A glutamate flanked by a serine and a phenylalanine stands in an acid-rich helical stretch of the target, the protein 9181_t:CDS:1 from Glomeromycetes. The structures and binding effects described here may be plausible, but all are computed, not measured.

Target sequence: MAKDLDLKPIHPGEILKSEFLEPLNMKEEELAKKIQVKKSVIRDLVAEKRSMTVDLAYRLYFYFGVSAEYWLNFQKNYDLETYQELAEREIRSKIQPIERRAEI

Starting minibinder, 73 residues: DEELDKKIREVLKEYGMEMTFHLVKYTVIYILKKGVKDYEDAIRLVGEKYDFDAVKNEEVLKKIVEIVEKVLQ

This is the structural model for those sequences.
């Protein structure tokens, strides 16, 4: 059901841009200043070149009011979705499933 | 695309629900790609996939159904 959705994964930087910065008319530099990180941190997050970290998720939580888990869940789902195809193609064949699982 | 995004944002602003942009967008894309008729089920599936808590609130869910209906007109 849910895994049958053919939708691109959502990076937390896209969430920050489209649901916070744009509606508020807030520049990336302004946010970086408010949450006391380098401008490049916000720039690279929005460009999807940097991952959401726990520290950054808490800074965004304290500033915007949405939980740190909110941000980290998007990063988790993004990482799982973007890695899934690679893992199925290149890793599955290298890992022998445990046989005792069928007895348990 | 830009036309779909613009329409979604216009409807969301009318409802004061701009923070549901990605939930609504991905639901509309899912409906169009799969031809789903039950919009509420589509919203729940997309919401569960991305952990959007909004789908757990029935009043919010009803509003999202209305928004999706307006976008698909």

Replacements are always made in the binder, and each step begins from the best design so far.

## Step 1: Position 22

Q: The starting design has no reliable pose, so His22, in the binder's second helix, has no known partner. What does H22R do?

A: It scores below the start. The pose remains unresolved, leaving no contacts to explain why.

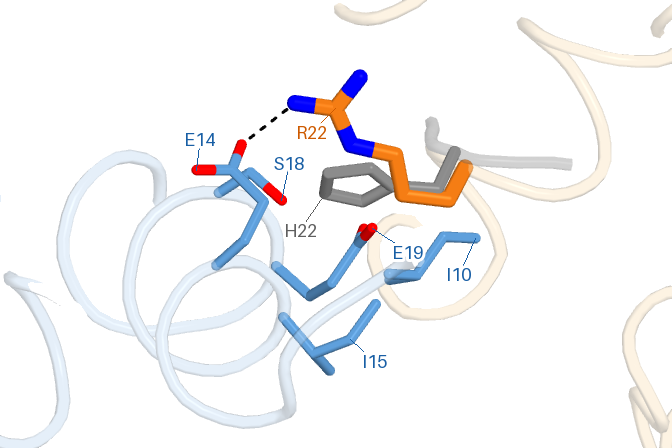
H22R near target Ile15, Ser18 and Glu19, with the old side chain gray, the new one orange and target residues blue. In every panel, a dashed line is a polar contact in that particular model; some don't hold up in repeat predictions, and the text doesn't count them.

## Step 2: Position 20

Q: Binder Thr20, in a loop, also lacks a known partner. How does T20K fare?

A: The predicted effect is negative. A positive charge here does not by itself settle the binder on this acidic site.

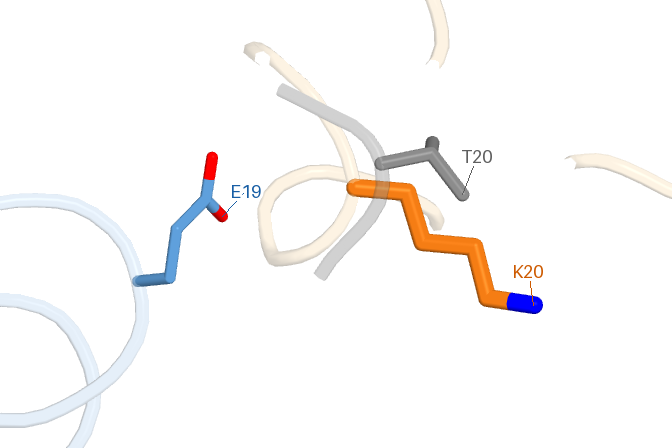
T20K beside target Glu19.

## Step 3: Three aromatic residues

Q: F21Y/Y26H/F52R changes two rings in the second helix and one in a loop, none with established contacts. What follows?

A: The variant scores below the start, still without a dependable pose. The cause cannot be identified.

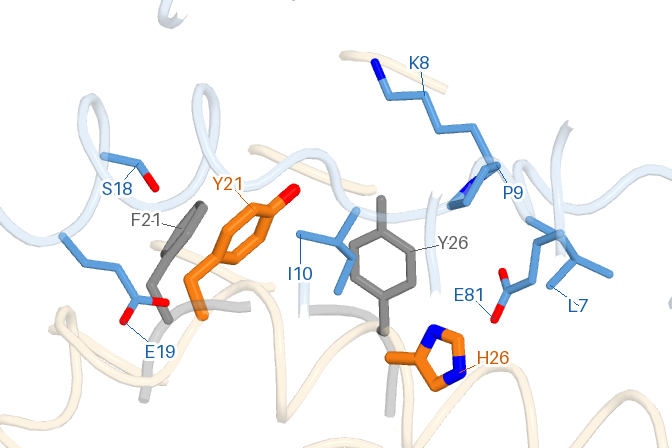
Y26H and F21Y with target Leu7, Ile10, Ser18 and Glu19.

## Step 4: Hydrophobic side chains

Q: R9L/M19F/K33V/D51A removes three charges and adds a ring, across the first two helices and two loops. No contacts are known for the old residues. What happens?

A: The predicted effect is negative, and no clear pose emerges. The start remains the best design so far.

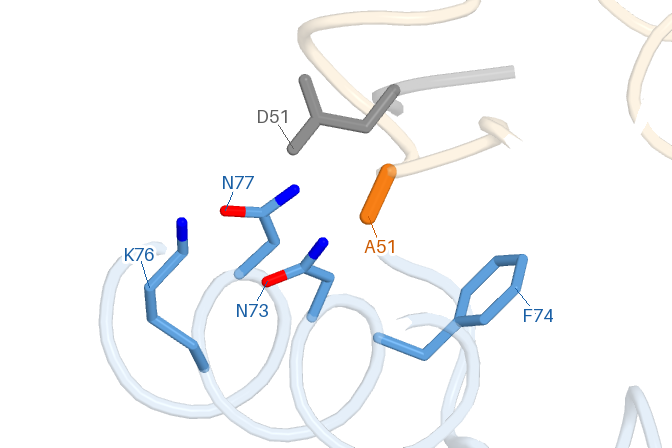
D51A near target Asn73, Phe74 and Asn77.

## Step 5: All three helices

Q: R9Q/H22T/L45R changes one residue in each helix, again with no known partners. How does it compare?

A: It scores above the start and is carried forward, now with a credible pose. Binder Thr22 rests against target Ile10, Ile15 and Glu19, and hydrogen-bonds to Ser18 and Glu19. Binder Arg45 lies against target Leu5, while Gln9 grazes target Glu22. Threonine's small size and hydroxyl may suit this partly polar spot, but no replacement can be credited alone.

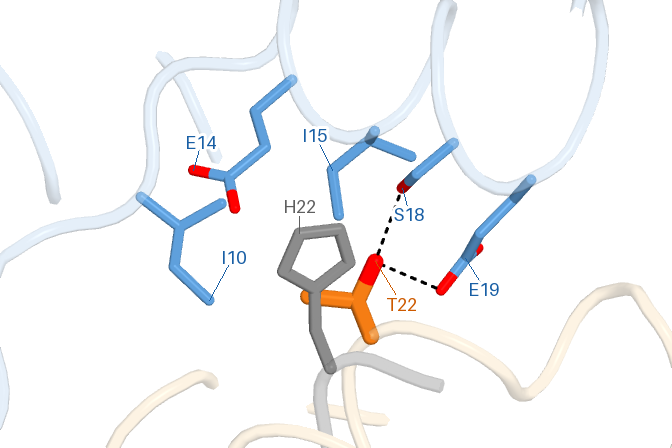
H22T among target Ile10, Ile15, Ser18 and Glu19.

## Step 6: Positions 30, 46 and 51

Q: Binder Tyr30 covers target Leu5 and Leu7, Val46 meets Leu7, and Asp51 brushes Asn73 and Asn77. What comes of Y30I/V46F/D51Q?

A: The predicted effect is strongly negative, and the pose is lost. Removing one ring and adding another may spoil the fit around target Leu7.

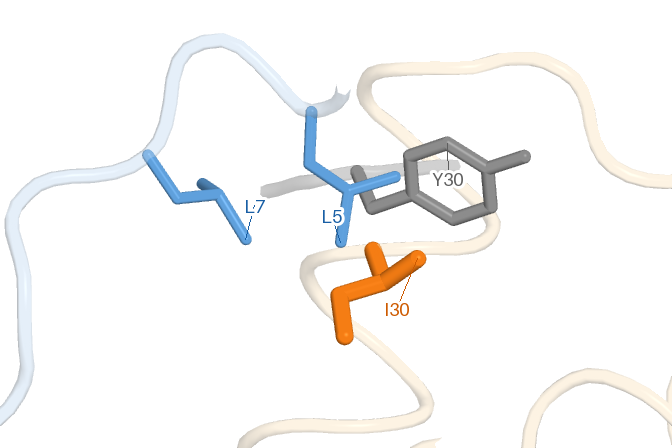
Y30I beside target Leu5 and Leu7.

## Step 7: Three hydroxyl groups

Q: Binder Thr22 hydrogen-bonds to target Ser18 and Glu19. Binder Tyr26 lies along target Lys8 and Ile10 and bonds to Glu14, while Tyr50 covers Leu7, Pro9 and Ile10 and bonds to the Lys8 backbone. How does T22A/Y26N/Y50E do?

A: It scores far below the best design so far, with no reliable pose. All three old side chains combine packing with hydrogen bonding, so probably too much is removed at once.

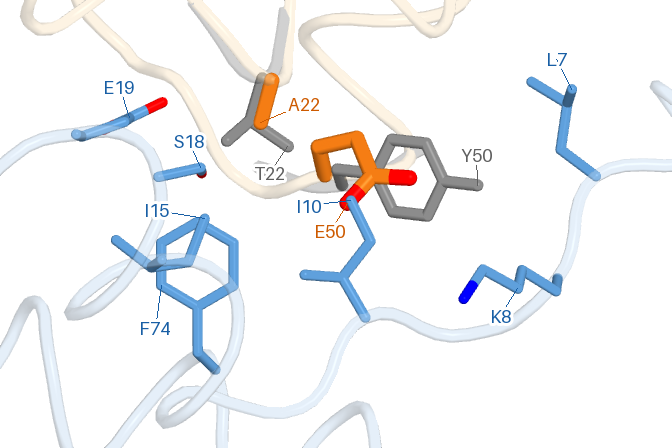
T22A and Y50E, laid onto the earlier design's pose, with target Leu7, Lys8, Ile10 and Glu19.

## Step 8: Positions 50 to 52

Q: Y50S/D51R/F52Y alters the end of the binder's third helix and the following loop. Tyr50 covers target Leu7, Pro9 and Ile10, Asp51 skims Asn73 and Asn77, and Phe52 nestles against Ile10, Ile15 and Phe74. What results?

A: A large negative effect is predicted, and the pose again dissolves. Serine cannot cover what tyrosine does, a plausible cause, though its companions may contribute.

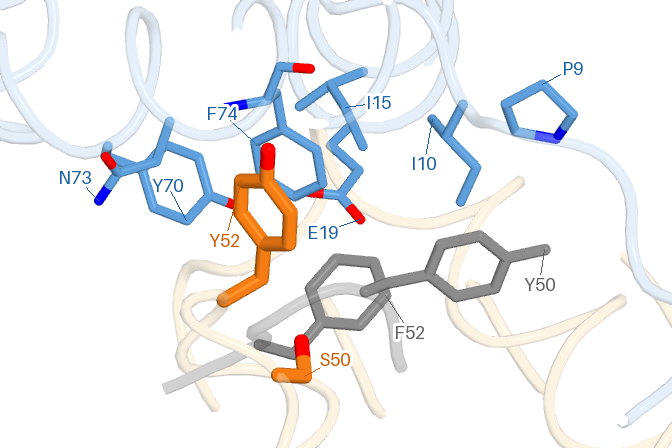
F52Y and Y50S, laid onto the earlier design's pose, with target Pro9, Ile10, Ile15 and Phe74.

## Step 9: Position 18

Q: Binder Glu18, in a loop, leans on target Pro23. What does shortening it with E18D do?

A: The variant scores above the best design so far and replaces it. Asp18 has no lasting target contact, and binder Thr22 leaves target Ile10, but binder Phe21 gains a backbone hydrogen bond to target Glu19. The benefit may be indirect, through a better-seated loop.

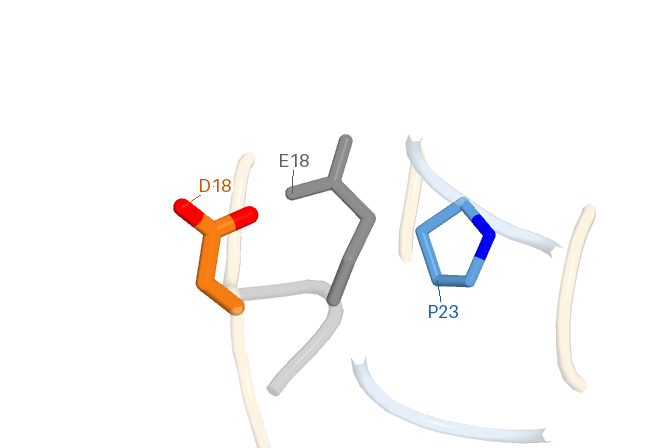
E18D near target Pro23.

## Step 10: Position 51

Q: Binder Asp51 only just reaches target Asn73 and Asn77. What about D51E?

A: The predicted effect is positive, and Glu51 is kept. It hydrogen-bonds to target Asn77, probably because the extra methylene brings its carboxylate within reach of the amide.

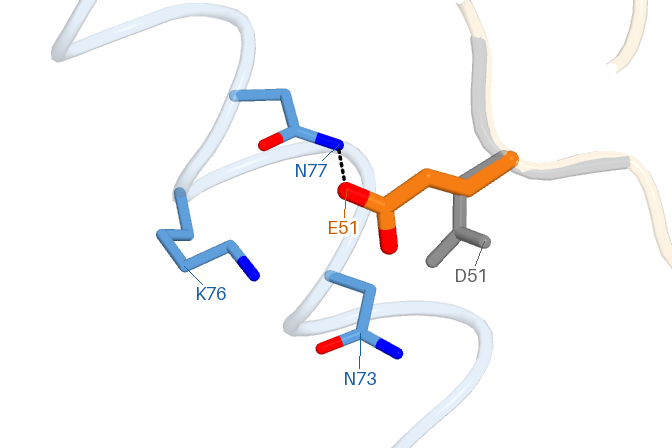
D51E with target Asn73, Lys76 and Asn77.

## Step 11: Positions 21, 34 and 50

Q: Binder Phe21 rests on target Ser18 and bonds through its backbone to Glu19. Binder Lys34 grazes target Asp4, Leu5 and Asp6, and Tyr50 still spans Leu7 to Ile10. How does F21W/K34L/Y50L fare?

A: It scores far below the best design so far and has no trustworthy pose. Leucine stays hydrophobic but cannot supply the tyrosine's hydrogen bond to the target Lys8 backbone. Every variant lacking Tyr50 has lost the pose, although each carries other replacements too.

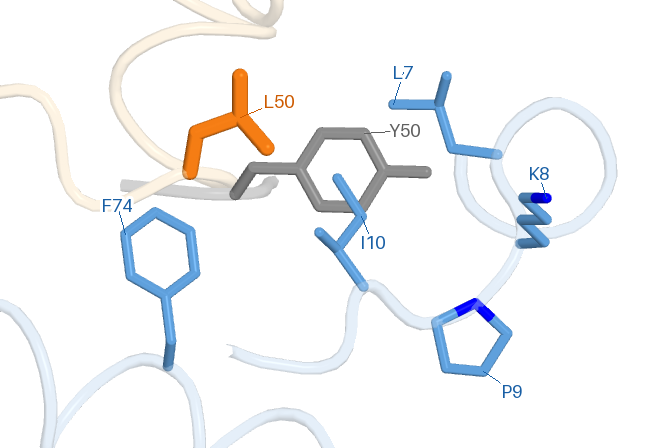
Y50L with target Leu7, Lys8, Pro9 and Ile10.

## Step 12: Positions 9, 20 and 51

Q: Binder Gln9 and Thr20 lightly touch target Glu22 and Glu19 respectively, and binder Glu51 bonds to Asn77. What does Q9R/T20A/E51N bring?

A: The predicted effect is strongly negative. Binder Arg9 gains a salt bridge with target Glu22 and a hydrogen bond to the Ser18 backbone. Ala20 still brushes target Glu19, but Asn51 merely skims Asn73 and Asn77. Binder Met19 also leaves target Tyr70, and Phe21 loses its backbone bond to Glu19. These losses apparently outweigh the new bonds.

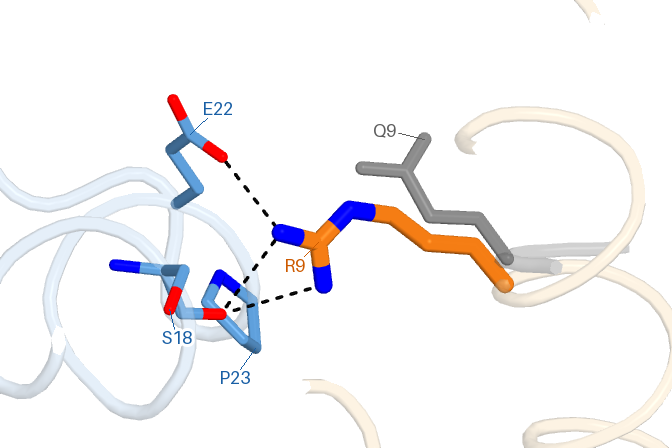
Q9R with target Ser18, Glu22 and Pro23.

## Step 13: Positions 49, 51 and 52

Q: Binder Lys49, in the third helix, lies over target Leu5 and Leu7 and forms a salt bridge with Glu81. Binder Glu51 bonds to target Asn77, and Phe52 meets Ile15 and Phe74. What follows from K49R/E51L/F52Q?

A: This design scores far below the best so far. Arg49 keeps the salt bridge and bonds to the target Leu7 backbone. However, Leu51 trades the hydrogen bond for contact with target Asn73, Gln52 hardly reaches Phe74, and binder Thr22 loses its bond to Ser18. The loop probably has its polar and hydrophobic groups in the wrong places.

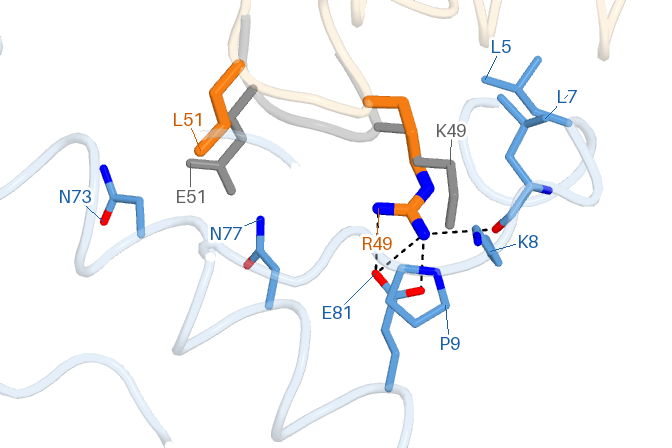
K49R and E51L with target Leu5, Leu7, Asn73, Asn77 and Glu81.

## Step 14: Positions 34, 49 and 52

Q: Binder Lys34 grazes target Asp4 to Asp6, Lys49 meets Leu5, Leu7 and Glu81, and Phe52 touches Ile15 and Phe74. How does K34N/K49R/F52L compare?

A: The predicted effect is positive, and all three are carried forward. Arg49 bonds to the backbone of target Asp4 and Leu7 while still pairing with Glu81, a role suited to its branched, hydrogen-rich tip. Leu52 stays against target Phe74, and Asn34 makes no lasting contact.

Elsewhere, binder Gln9 bonds to the target Ser18 backbone and Lys25 pairs with Glu14, while Thr22 loses its Ser18 bond and Lys33 its packing against Asp6. Since Arg49 also appears in step 13, the loop replacements there look the likelier source of that drop.

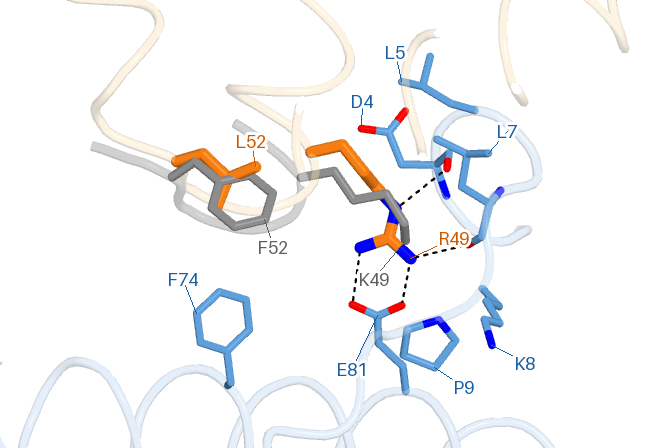
K49R and F52L with target Asp4, Leu5, Leu7, Phe74 and Glu81.

## Step 15: Position 20

Q: Binder Thr20 now makes a backbone hydrogen bond to target Glu19. What does T20K do in this setting?

A: It scores far below the best design so far. Lys20 finds no steady partner. Binder Asp18 reaches target Pro23, but Gln9 loses its bond to Ser18, Met19 its contact with Tyr70, and Phe21 its backbone bond to Glu19. The loop seems to shift out of place.

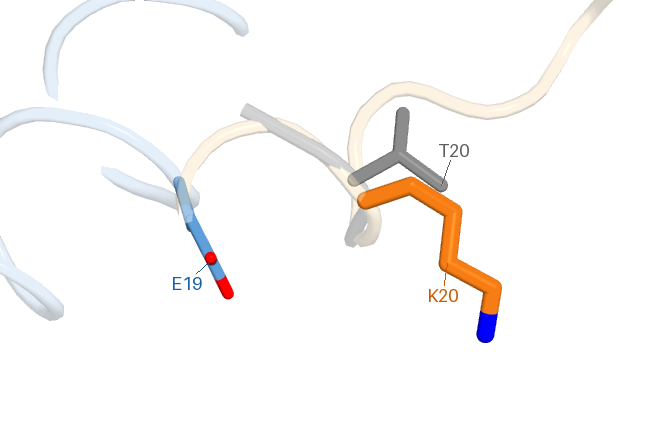
T20K next to target Glu19.

## Step 16: Positions 1, 11, 20 and 47

Q: Binder Thr20 bonds to target Glu19, whereas Asp1 at the chain's start, Val11 in the first helix and Gly47 in the third have no steady target contacts. What about D1S/V11L/T20K/G47A?

A: The variant scores above the best design so far and takes its place. Lys20 only brushes target Glu19, and the other three remain off the interface. Binder Met19 gains contact with target Glu19, and Ile29 meets Leu7 as Val46 leaves it.

Because T20K alone is strongly negative, one or more of its companions must change the balance. Alanine favors helices more than glycine does, and leucine may fill the core better, but neither idea is tested separately.

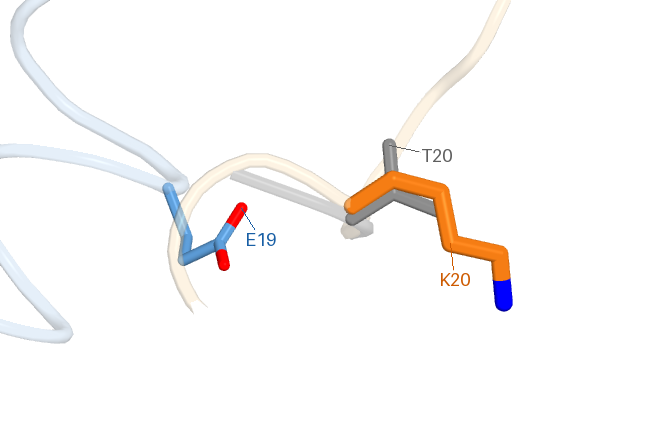
T20K, in the combined variant, beside target Glu19.

## Step 17: Position 9

Q: Binder Gln9 hydrogen-bonds to target Glu22 and the Ser18 backbone, and rests on Pro23. What does Q9K do?

A: The predicted effect is strongly negative. Lys9 forms a salt bridge with target Glu22 but gives up the other contacts. Binder Val46 returns to target Leu7, yet Met19 leaves Glu19 and Tyr70, and Phe21 loses its backbone bond. As with arginine in step 12, a long, positive side chain here may pull the neighboring loop out of position.

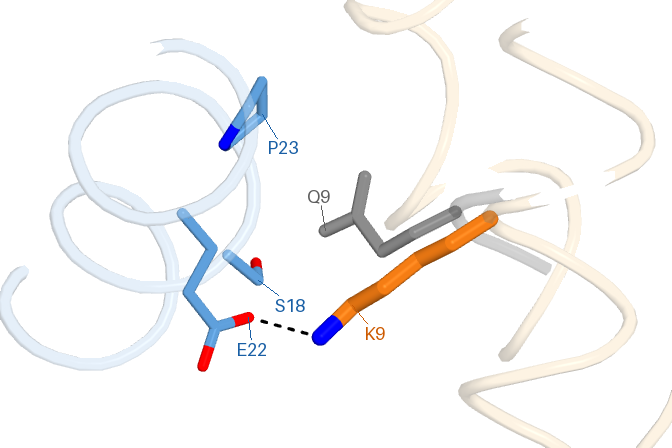
Q9K with target Ser18, Glu22 and Pro23.

## What the target wants

The best design overall comes from step 16. It scores far above the start and has a confidently predicted interface.

Final sequence: SEELDKKIQELLKEYGMDMKFTLVKYTVIYILKNGVKDYEDAIRRVAERYELDAVKNEEVLKKIVEIVEKVLQ

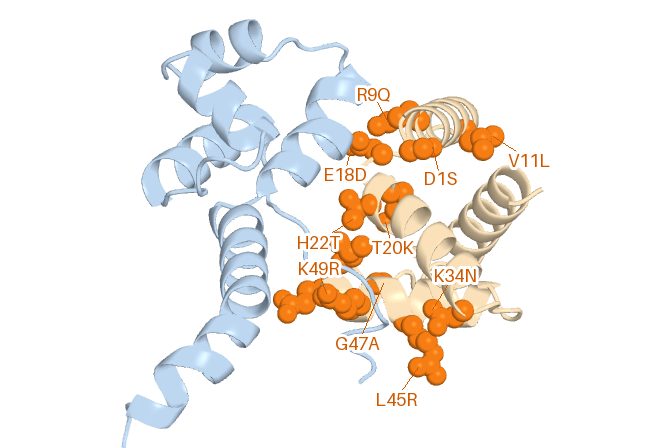
The final complex, with the target pale blue, the binder pale orange and side chains that differ from the start as orange spheres.

The predictions favor covering target Leu5, Leu7 and Ile10 with the binder's Tyr26, Ile29, Tyr30 and Tyr50, helped by Arg45. Hydrogen bonds accompany this packing, from Tyr26 to target Glu14, Tyr50 to the Lys8 backbone and Lys33 to the Asp6 backbone. Binder Lys25 and Arg49 supply positive charges for target Glu14 and Glu81, and Arg49 also grips the target's backbone.

Around target Glu19, they favor a small hydroxyl-bearing residue at binder position 22, an intact backbone bond from Phe21, and Met19 seated against target Phe20 and Tyr70. Nearby, binder position 9 suits neutral glutamine and position 18 the shorter aspartate. On the other side, position 51 suits a glutamate long enough to reach target Asn77, and position 52 a hydrophobic side chain against Phe74.

The predictions argue against stripping away the interface tyrosines or making position 52 polar, though that evidence comes from combined replacements. They also disfavor adding positive charge simply because a target glutamate is near: lysine at binder position 20 is tolerated only alongside other changes, and a salt bridge from position 9 comes with the loss of neighboring loop contacts.